Interviewer: How does a nanobody grip a patch where greasy side chains lie among acidic ones and exposed loop backbone? That is the problem posed by this DUF1652 domain-containing protein from Pseudomonadaceae.

The target is: MTQFRRLDVEAVLHEAYPLFNFSCYREEGGRYSIRLSSQLADMPCTTVVGIHGDELSSAGRVRSLGLELIDSFID

The starting binder is: EVQLVESGGGLVQPGRSLTLSCAASGSISSYDIMGWYRQAPGKQRELVAAILKKLIQYADSVKGRFTISRDNAKNSIYLQMNSLRPEDTALYYCARVNVLDPSKTYWGQGTQVTVSS

Modelled complex:
């Protein structure tokens, strides 16, 4: 299993928050960005940048980040 | 137990206005999408307007004519429908969906809007 440590961030987020769409992109310098939108109607989307890789290191951390992103999106 | 009660439907002439109301029995949270859907006979239910905190979305067919609003003190949402057309004739439903727990999706029984001469 050459990639058993690689976490499928989008799958974790979609399972936890099925009403939102998340797209995770790798940026320069080992940072990440996540684009967030809602599956309910054509709501605006947003992109959050500058996410450190350690925030994506476990399913629990990914779910916690997802809630923070949702809170910022609906604020 | 969450209940949604719609009111304000009726028969009106084209070009006139109606205001729909939806009263929720519990507090509407920041994570609740509140919305208006409509279904005409023989057609699929379609989104009319939705509100999630400050975020508002409208169907293209109603933009500029309909306005959704929210009164947190009354746990209520409203749909102001101006310049009504015969194609707006439908049963209008209020819906409440929690974005953190979609299994808690609630629908009202609907209020009829008929736009006819």
């Amino acid at each position: 299993m050459t990639q058993f440590r690689r976490l499928d961030v989008e799958a974790v987020l979609h399972e936890a928050y099925p009403l939102f769409n998340f797209s995770c992109y790798r940026e320069e310098g080992g940072r990440y960005s996540i684009r967030l939108s809602s599956q309910l109607a054509d709501m605006p989307c947003t992109t959050v940048v500058g996410i450190h890789g350690d925030e994506l290191s476990s399913a629990g951390r990914v779910r916690s980040l997802g809630l923070e992103l949702i809170d910022s999106f609906i604020d | 137990e969450v209940q949604l009660v719609e009111s304000g439907g009726g028969l009106v002439q084209p070009g006139r206005s109606l205001t729909l109301s939806c009263a929720a029995s519990g507090s509407i949270s920041s994570y609740d999408i509140m919305g208006w859907y409509r279904q005409a006979p023989g057609k699929q239910r379609e989104l009319v307007a939705a509100i999630l905190k400050k975020l508002i979305q409208y169907a293209d067919s109603v933009k500029g004519r309909f306005t959704i609003s929210r009164d947190n003190a009354k746990n209520s949402i409203y749909l102001q429908m101006n310049s009504l057309r015969p194609e707006d004739t439908a049963l209008y439903y209020c819906a409440r969906v929690n974005v953190l727990d979609p299994s808690k999706t609630y629908w009202g029984q609907g209020t009829q809007v008929t736009v006819s001469s």

Designer: All structures and binding outcomes here are computed predictions, not measurements. Numbering runs sequentially along each chain, with no antibody scheme.

At the start, the binder's CDR1 lays Tyr31 against the target helix bearing Leu67, Asp71 and Ile74. CDR2 reaches that helix's end and a loop at target Ala41, while CDR3 covers target Tyr17 through Phe20.

Interviewer: Could the binder edits Y31N and K54W together boost affinity?

Designer: No, they likely reduce it, by prediction. Binder Tyr31 rests on the helix and hydrogen-bonds to target Asp71, whereas Lys54 in CDR2 only grazes the target. The mutant has no reliable placement. Losing the ring is a plausible cause, but the edits can't be separated.

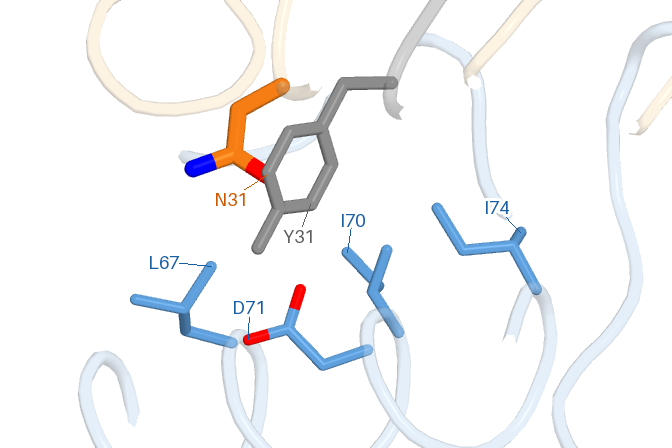
Y31N near target Leu67, Ile70, Asp71 and Ile74, with the old side chain gray, the new one orange and target residues blue. These views use one predicted model apiece and draw its polar contacts as dashes; the text goes by what most predictions agree on, which may be fewer bonds.

Interviewer: How does K53N stack up against the starting design?

Designer: Roughly level in predicted binding, so the start remains the current lead. Lys53 in CDR2 leans on target Ile74 and forms a salt bridge with target Asp75. The mutant's position is uncertain, so contacts can't explain why removing the charge costs nothing evident.

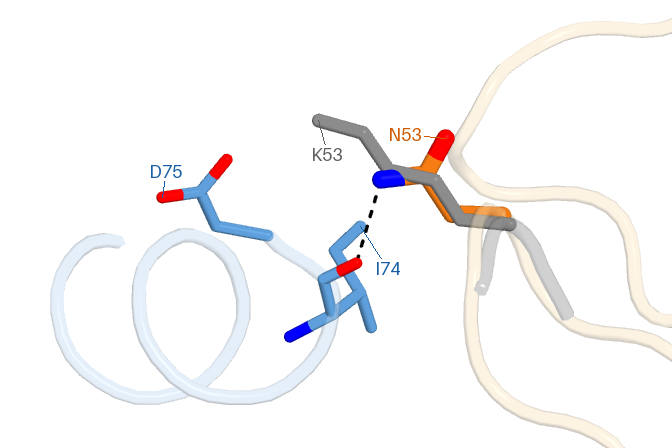
K53N beside target Ile74 and Asp75.

Interviewer: With Q57S, is binding tightened or loosened?

Designer: Tightened, by the look of the prediction. Gln57 in CDR2 rests against target Ala41. Serine hydrogen-bonds to that residue's backbone and also contacts target Met43. A shorter side chain may let this target loop settle closer. The mutant becomes the current lead.

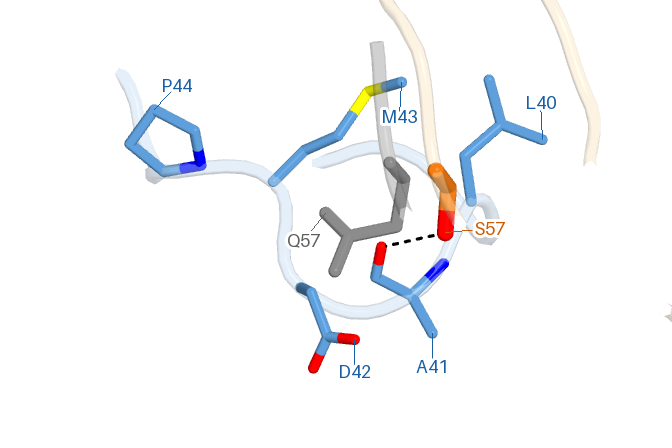
Q57S along the target stretch from Leu40 to Pro44.

Interviewer: Could S57A strengthen binding?

Designer: No, predicted binding likely stays level. Alanine loses the hydrogen bond and only brushes target Ala41 and Met43, while binder Lys54 gains contact with target Asp75. I infer that smallness matters more here than the hydroxyl. Serine stays.

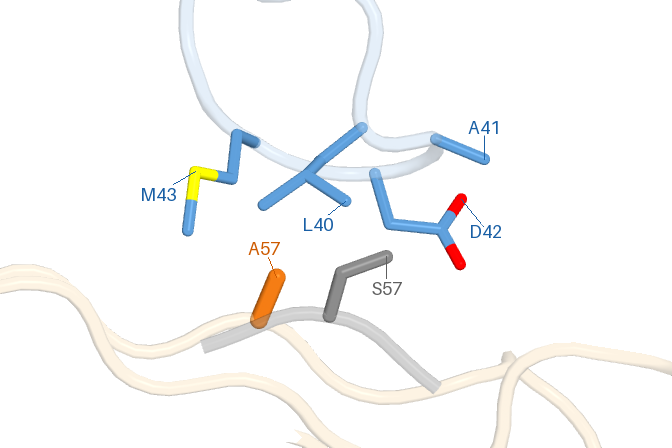
S57A near target Leu40, Ala41, Asp42 and Met43.

Interviewer: How does K53L compare with the current lead?

Designer: Behind it in predicted binding. Leucine can't reproduce lysine's salt bridge to target Asp75, and no dependable bound arrangement emerges. A wholly nonpolar side chain may be a poor neighbor for that acid and the exposed backbone nearby.

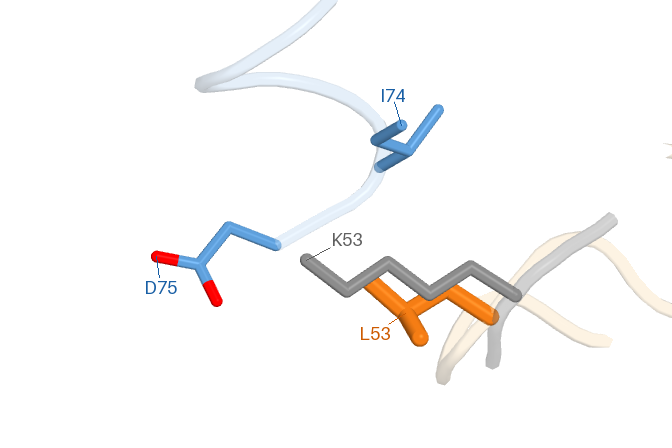
K53L beside target Ile74 and Asp75.

Interviewer: Do S30I and L55E together tighten or loosen the grip?

Designer: They appear to loosen it in the model. Ser30 in CDR1 hardly reaches target Ile74, but Leu55 in CDR2 nestles among target Met43, Phe73 and Ile74. A charge in that greasy cluster is the likelier culprit, although the edits come together and the mutant can't be placed reliably.

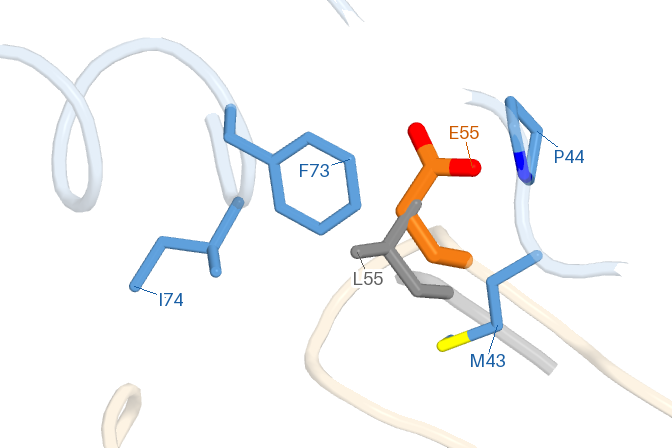
L55E among target Met43, Pro44, Phe73 and Ile74.

Interviewer: Could K53W with V99M raise affinity?

Designer: No, it is expected to fall. Binder Lys53 gives up its pairing with target Asp75, and Val99 in CDR3, which sits against target Leu19 and Phe20, is replaced by something longer. Either newcomer might fit badly, and there is no trustworthy geometry to say which.

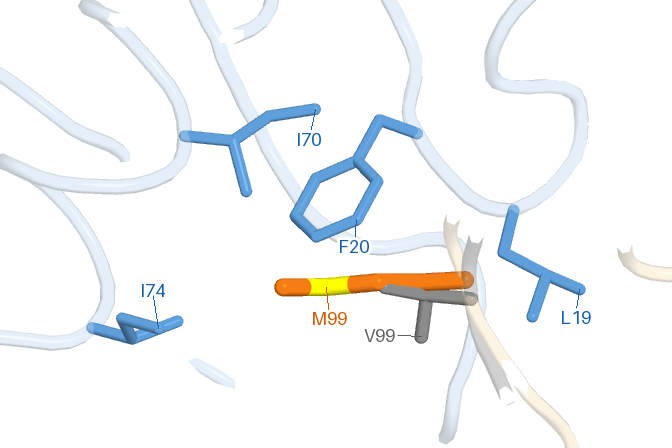
V99M near target Leu19, Phe20, Ile70 and Ile74.

Interviewer: Where does the mutant with A50E and K53Y stand?

Designer: About even with the current lead in computed binding. In CDR2, Glu50 reaches target Leu40, which alanine only skims. Binder Tyr53 keeps contact with target Ile74 and Asp75 without the salt bridge, and binder Tyr31 picks up target Ile70. Gains and losses may cancel, and neither edit is kept.

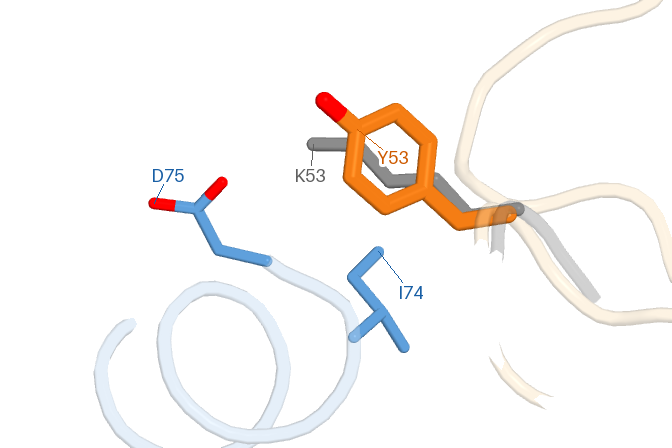
K53Y beside target Ile74 and Asp75.

Interviewer: With A50V and Y58H, is binding tighter or looser?

Designer: Seemingly neither, as modelled. Both sit in CDR2. Valine makes fuller contact with target Leu40 than alanine does, while histidine, like tyrosine, scarcely meets target Asp42. The added contact brings the pair no evident benefit, so both are left behind.

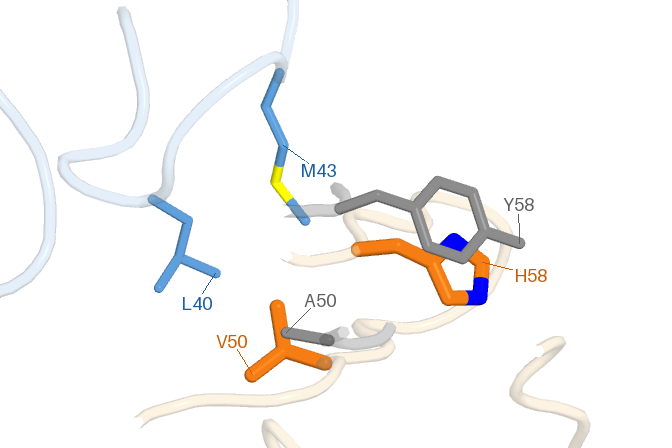
A50V and Y58H with target Leu40 and Met43.

Interviewer: Could I33E improve binding?

Designer: No, the prediction is that it likely holds level. Ile33 in CDR1 lies against target Leu40, and glutamate does too, perhaps using its methylene groups in place of isoleucine's hydrocarbon. The current lead is unchanged.

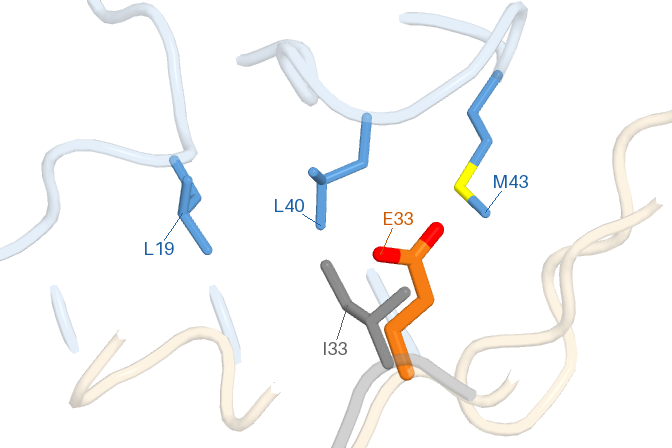
I33E near target Leu19, Leu40 and Met43.

Interviewer: How does K53N fare now that the binder carries Ser57?

Designer: It comes out ahead in predicted binding and becomes the current lead. Asparagine gives up the salt bridge to target Asp75, keeps contact with target Ile74 and hydrogen-bonds to its backbone. A short amide plausibly suits a helix end, where backbone groups lack partners. The same edit is level in the starting design, so context may matter, though the contacts don't show how.

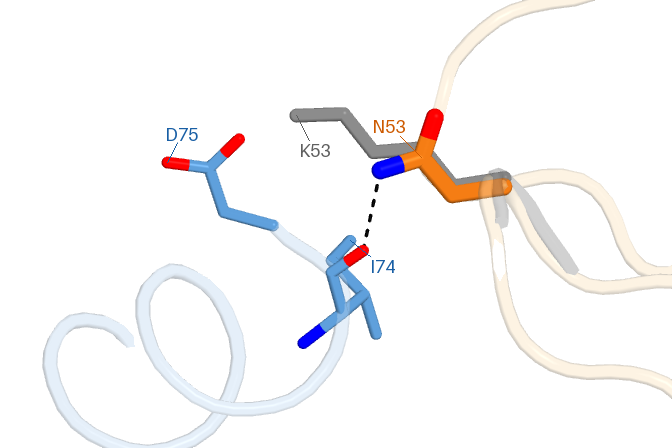
K53N with target Ile74 and Asp75.

Interviewer: Is the hold tightened or loosened by L52V with L55I?

Designer: Loosened, going by the prediction. In CDR2, Leu52 touches target Phe20 and Ile74, and Leu55 touches target Met43 and Phe73. The replacements remain greasy but branch nearer the backbone, so shape and reach may matter. With no convincing placement for the mutant, I can't blame either alone.

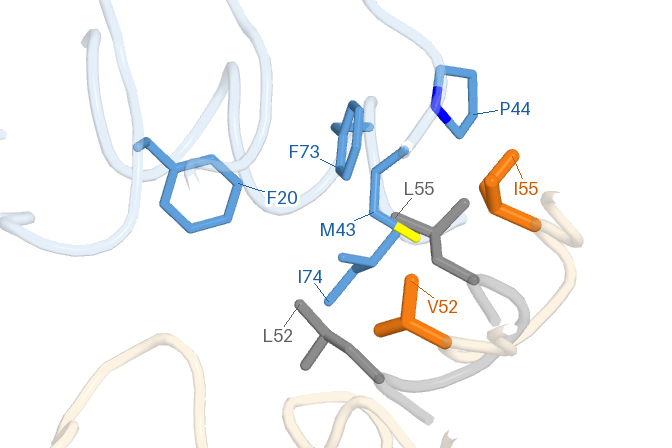
L52V and L55I among target Phe20, Met43, Pro44, Phe73 and Ile74.

Interviewer: Could V97I boost affinity?

Designer: No, computed affinity likely stays the same. Val97 in CDR3 contacts target Leu19, while isoleucine, despite its extra carbon, only grazes it. That contact seems to tolerate a small change, and the current lead keeps valine.

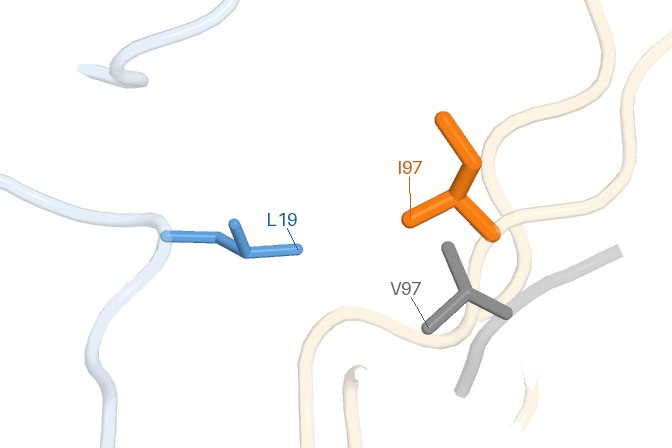
V97I beside target Leu19.

Interviewer: How does K54R measure up?

Designer: Roughly level in predicted binding, so it isn't adopted. Binder Lys54 rests against target Asp75. Arginine preserves the positive charge but only skirts target Ile74 and Asp75, suggesting that lysine's contact contributes little here.

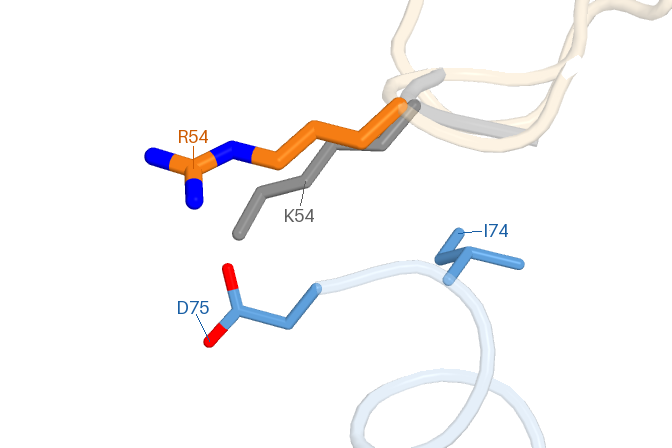
K54R beside target Ile74 and Asp75.

Interviewer: With V97Y, does binding tighten or loosen?

Designer: It loosens, by the look of the model. Binder Val97 fits against target Leu19, and the tyrosine mutant finds no well-defined bound position. A large ring may simply need more room than this part of CDR3 offers.

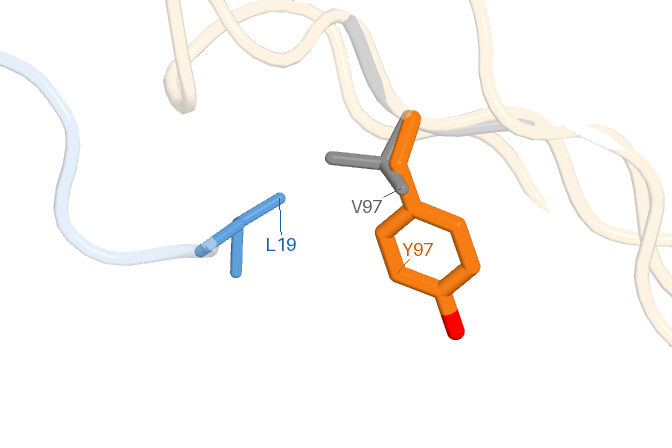
V97Y laid onto the earlier design's pose, beside target Leu19.

Interviewer: Could T105S help binding?

Designer: No, binding is expected to stay level. Neither threonine nor serine at this CDR3 position makes lasting contact with the target, so removing a methyl group presumably goes unnoticed. Threonine stays.

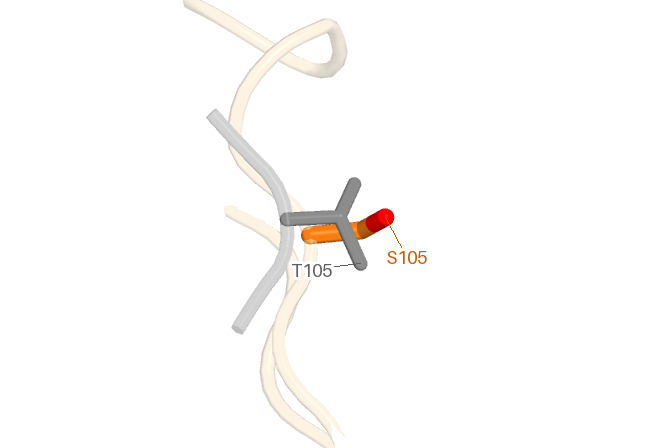
T105S, with no target residue close enough to be drawn.

Interviewer: How do L52M and Y58R together stack up?

Designer: Behind the current lead in predicted affinity. Binder Met52 keeps leucine's contacts with target Phe20 and Ile74 and adds Met43. Binder Arg58 loses tyrosine's faint touch on target Asp42. Those contacts don't explain the decline, and either edit could be responsible.

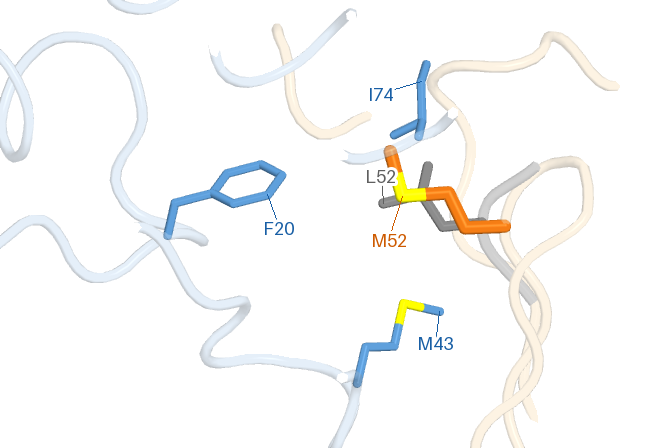
L52M among target Phe20, Met43 and Ile74.

Interviewer: Does I33Y tighten binding or loosen it?

Designer: It seems to tighten it in the prediction, and this becomes the current lead. Tyrosine keeps isoleucine's contact with target Leu40 and adds a hydrogen bond to its backbone. Elsewhere, binder Lys54 gains a salt bridge to target Asp75 and a backbone-to-backbone hydrogen bond with target Ile74. The benefit may come from a ring with a polar tip, from CDR2 settling differently, or both.

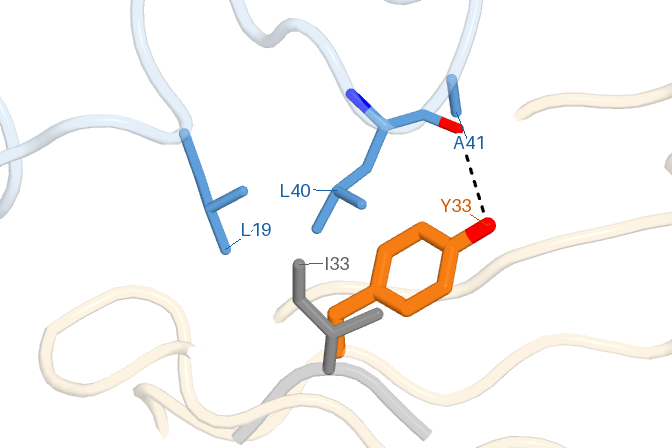
I33Y near target Leu19, Leu40 and Ala41.

Interviewer: Could K54Y with V97I increase affinity?

Designer: Yes, predicted binding likely improves, and both are kept. Binder Tyr54 loses lysine's salt bridge and backbone hydrogen bond, only brushing target Ile74 and Asp75. Binder Ile97 contacts target Leu40, as valine does in the current lead, and binder Leu55 loses touch with target Ile74. The contacts don't account for the gain, and neither edit is isolated in this background.

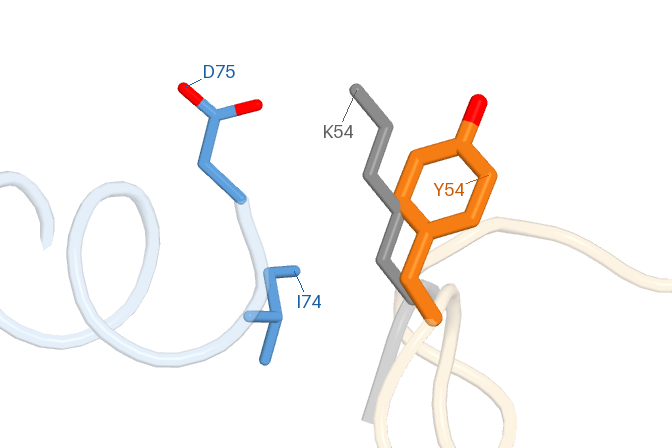
K54Y beside target Ile74 and Asp75.

Interviewer: Which design is best overall?

Designer: That last mutant, carrying I33Y, K53N, K54Y, Q57S and V97I. It ranks far above the start in predicted binding, with moderate confidence in its modelled interface.

Its sequence is: EVQLVESGGGLVQPGRSLTLSCAASGSISSYDYMGWYRQAPGKQRELVAAILNYLISYADSVKGRFTISRDNAKNSIYLQMNSLRPEDTALYYCARINVLDPSKTYWGQGTQVTVSS

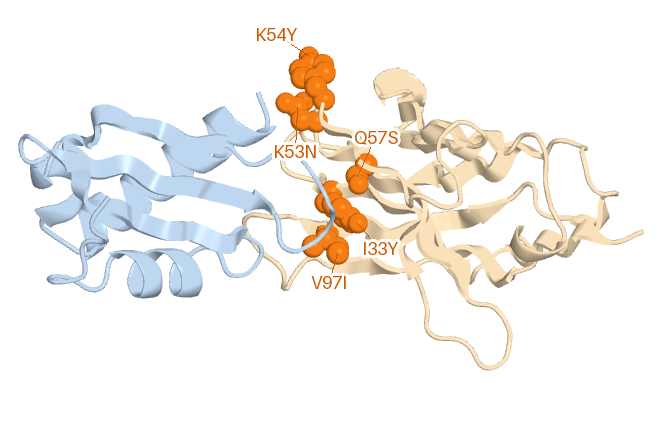
The final complex, with the target pale blue, the binder pale orange and side chains that differ from the start as orange spheres.

Interviewer: So what does this target want from a binder?

Designer: The predictions favor a well-fitted hydrophobic center with neutral hydrogen-bonding groups around it. Binder Tyr31 covers the helix and bonds to target Asp71, while binder Leu52 and Leu55 between them cover target Met43, Phe73 and Ile74. In CDR3, Val99, Leu100 and Pro102 supply nonpolar contact along target Tyr17 through Phe20. The case for these residues rests on contacts and, for some, paired edits.

Around them, the predictions favor asparagine at binder position 53, bonding to the backbone of target Ile74, and a small residue at binder position 57, where serine's backbone partner in the final model is target Asp42. Against target Leu40, they favor valine or isoleucine at binder position 97 and tyrosine at 33, although that tyrosine's hydrogen bond is absent from the final model.

They argue against leucine at binder position 53 and tyrosine at 97. More tentatively, since the edits are paired, they discourage removing the binder's Tyr31 ring, reshaping its Leu52 or putting a charge in place of its Leu55. A salt bridge to target Asp75 appears dispensable, as the design with the best predicted binding has none.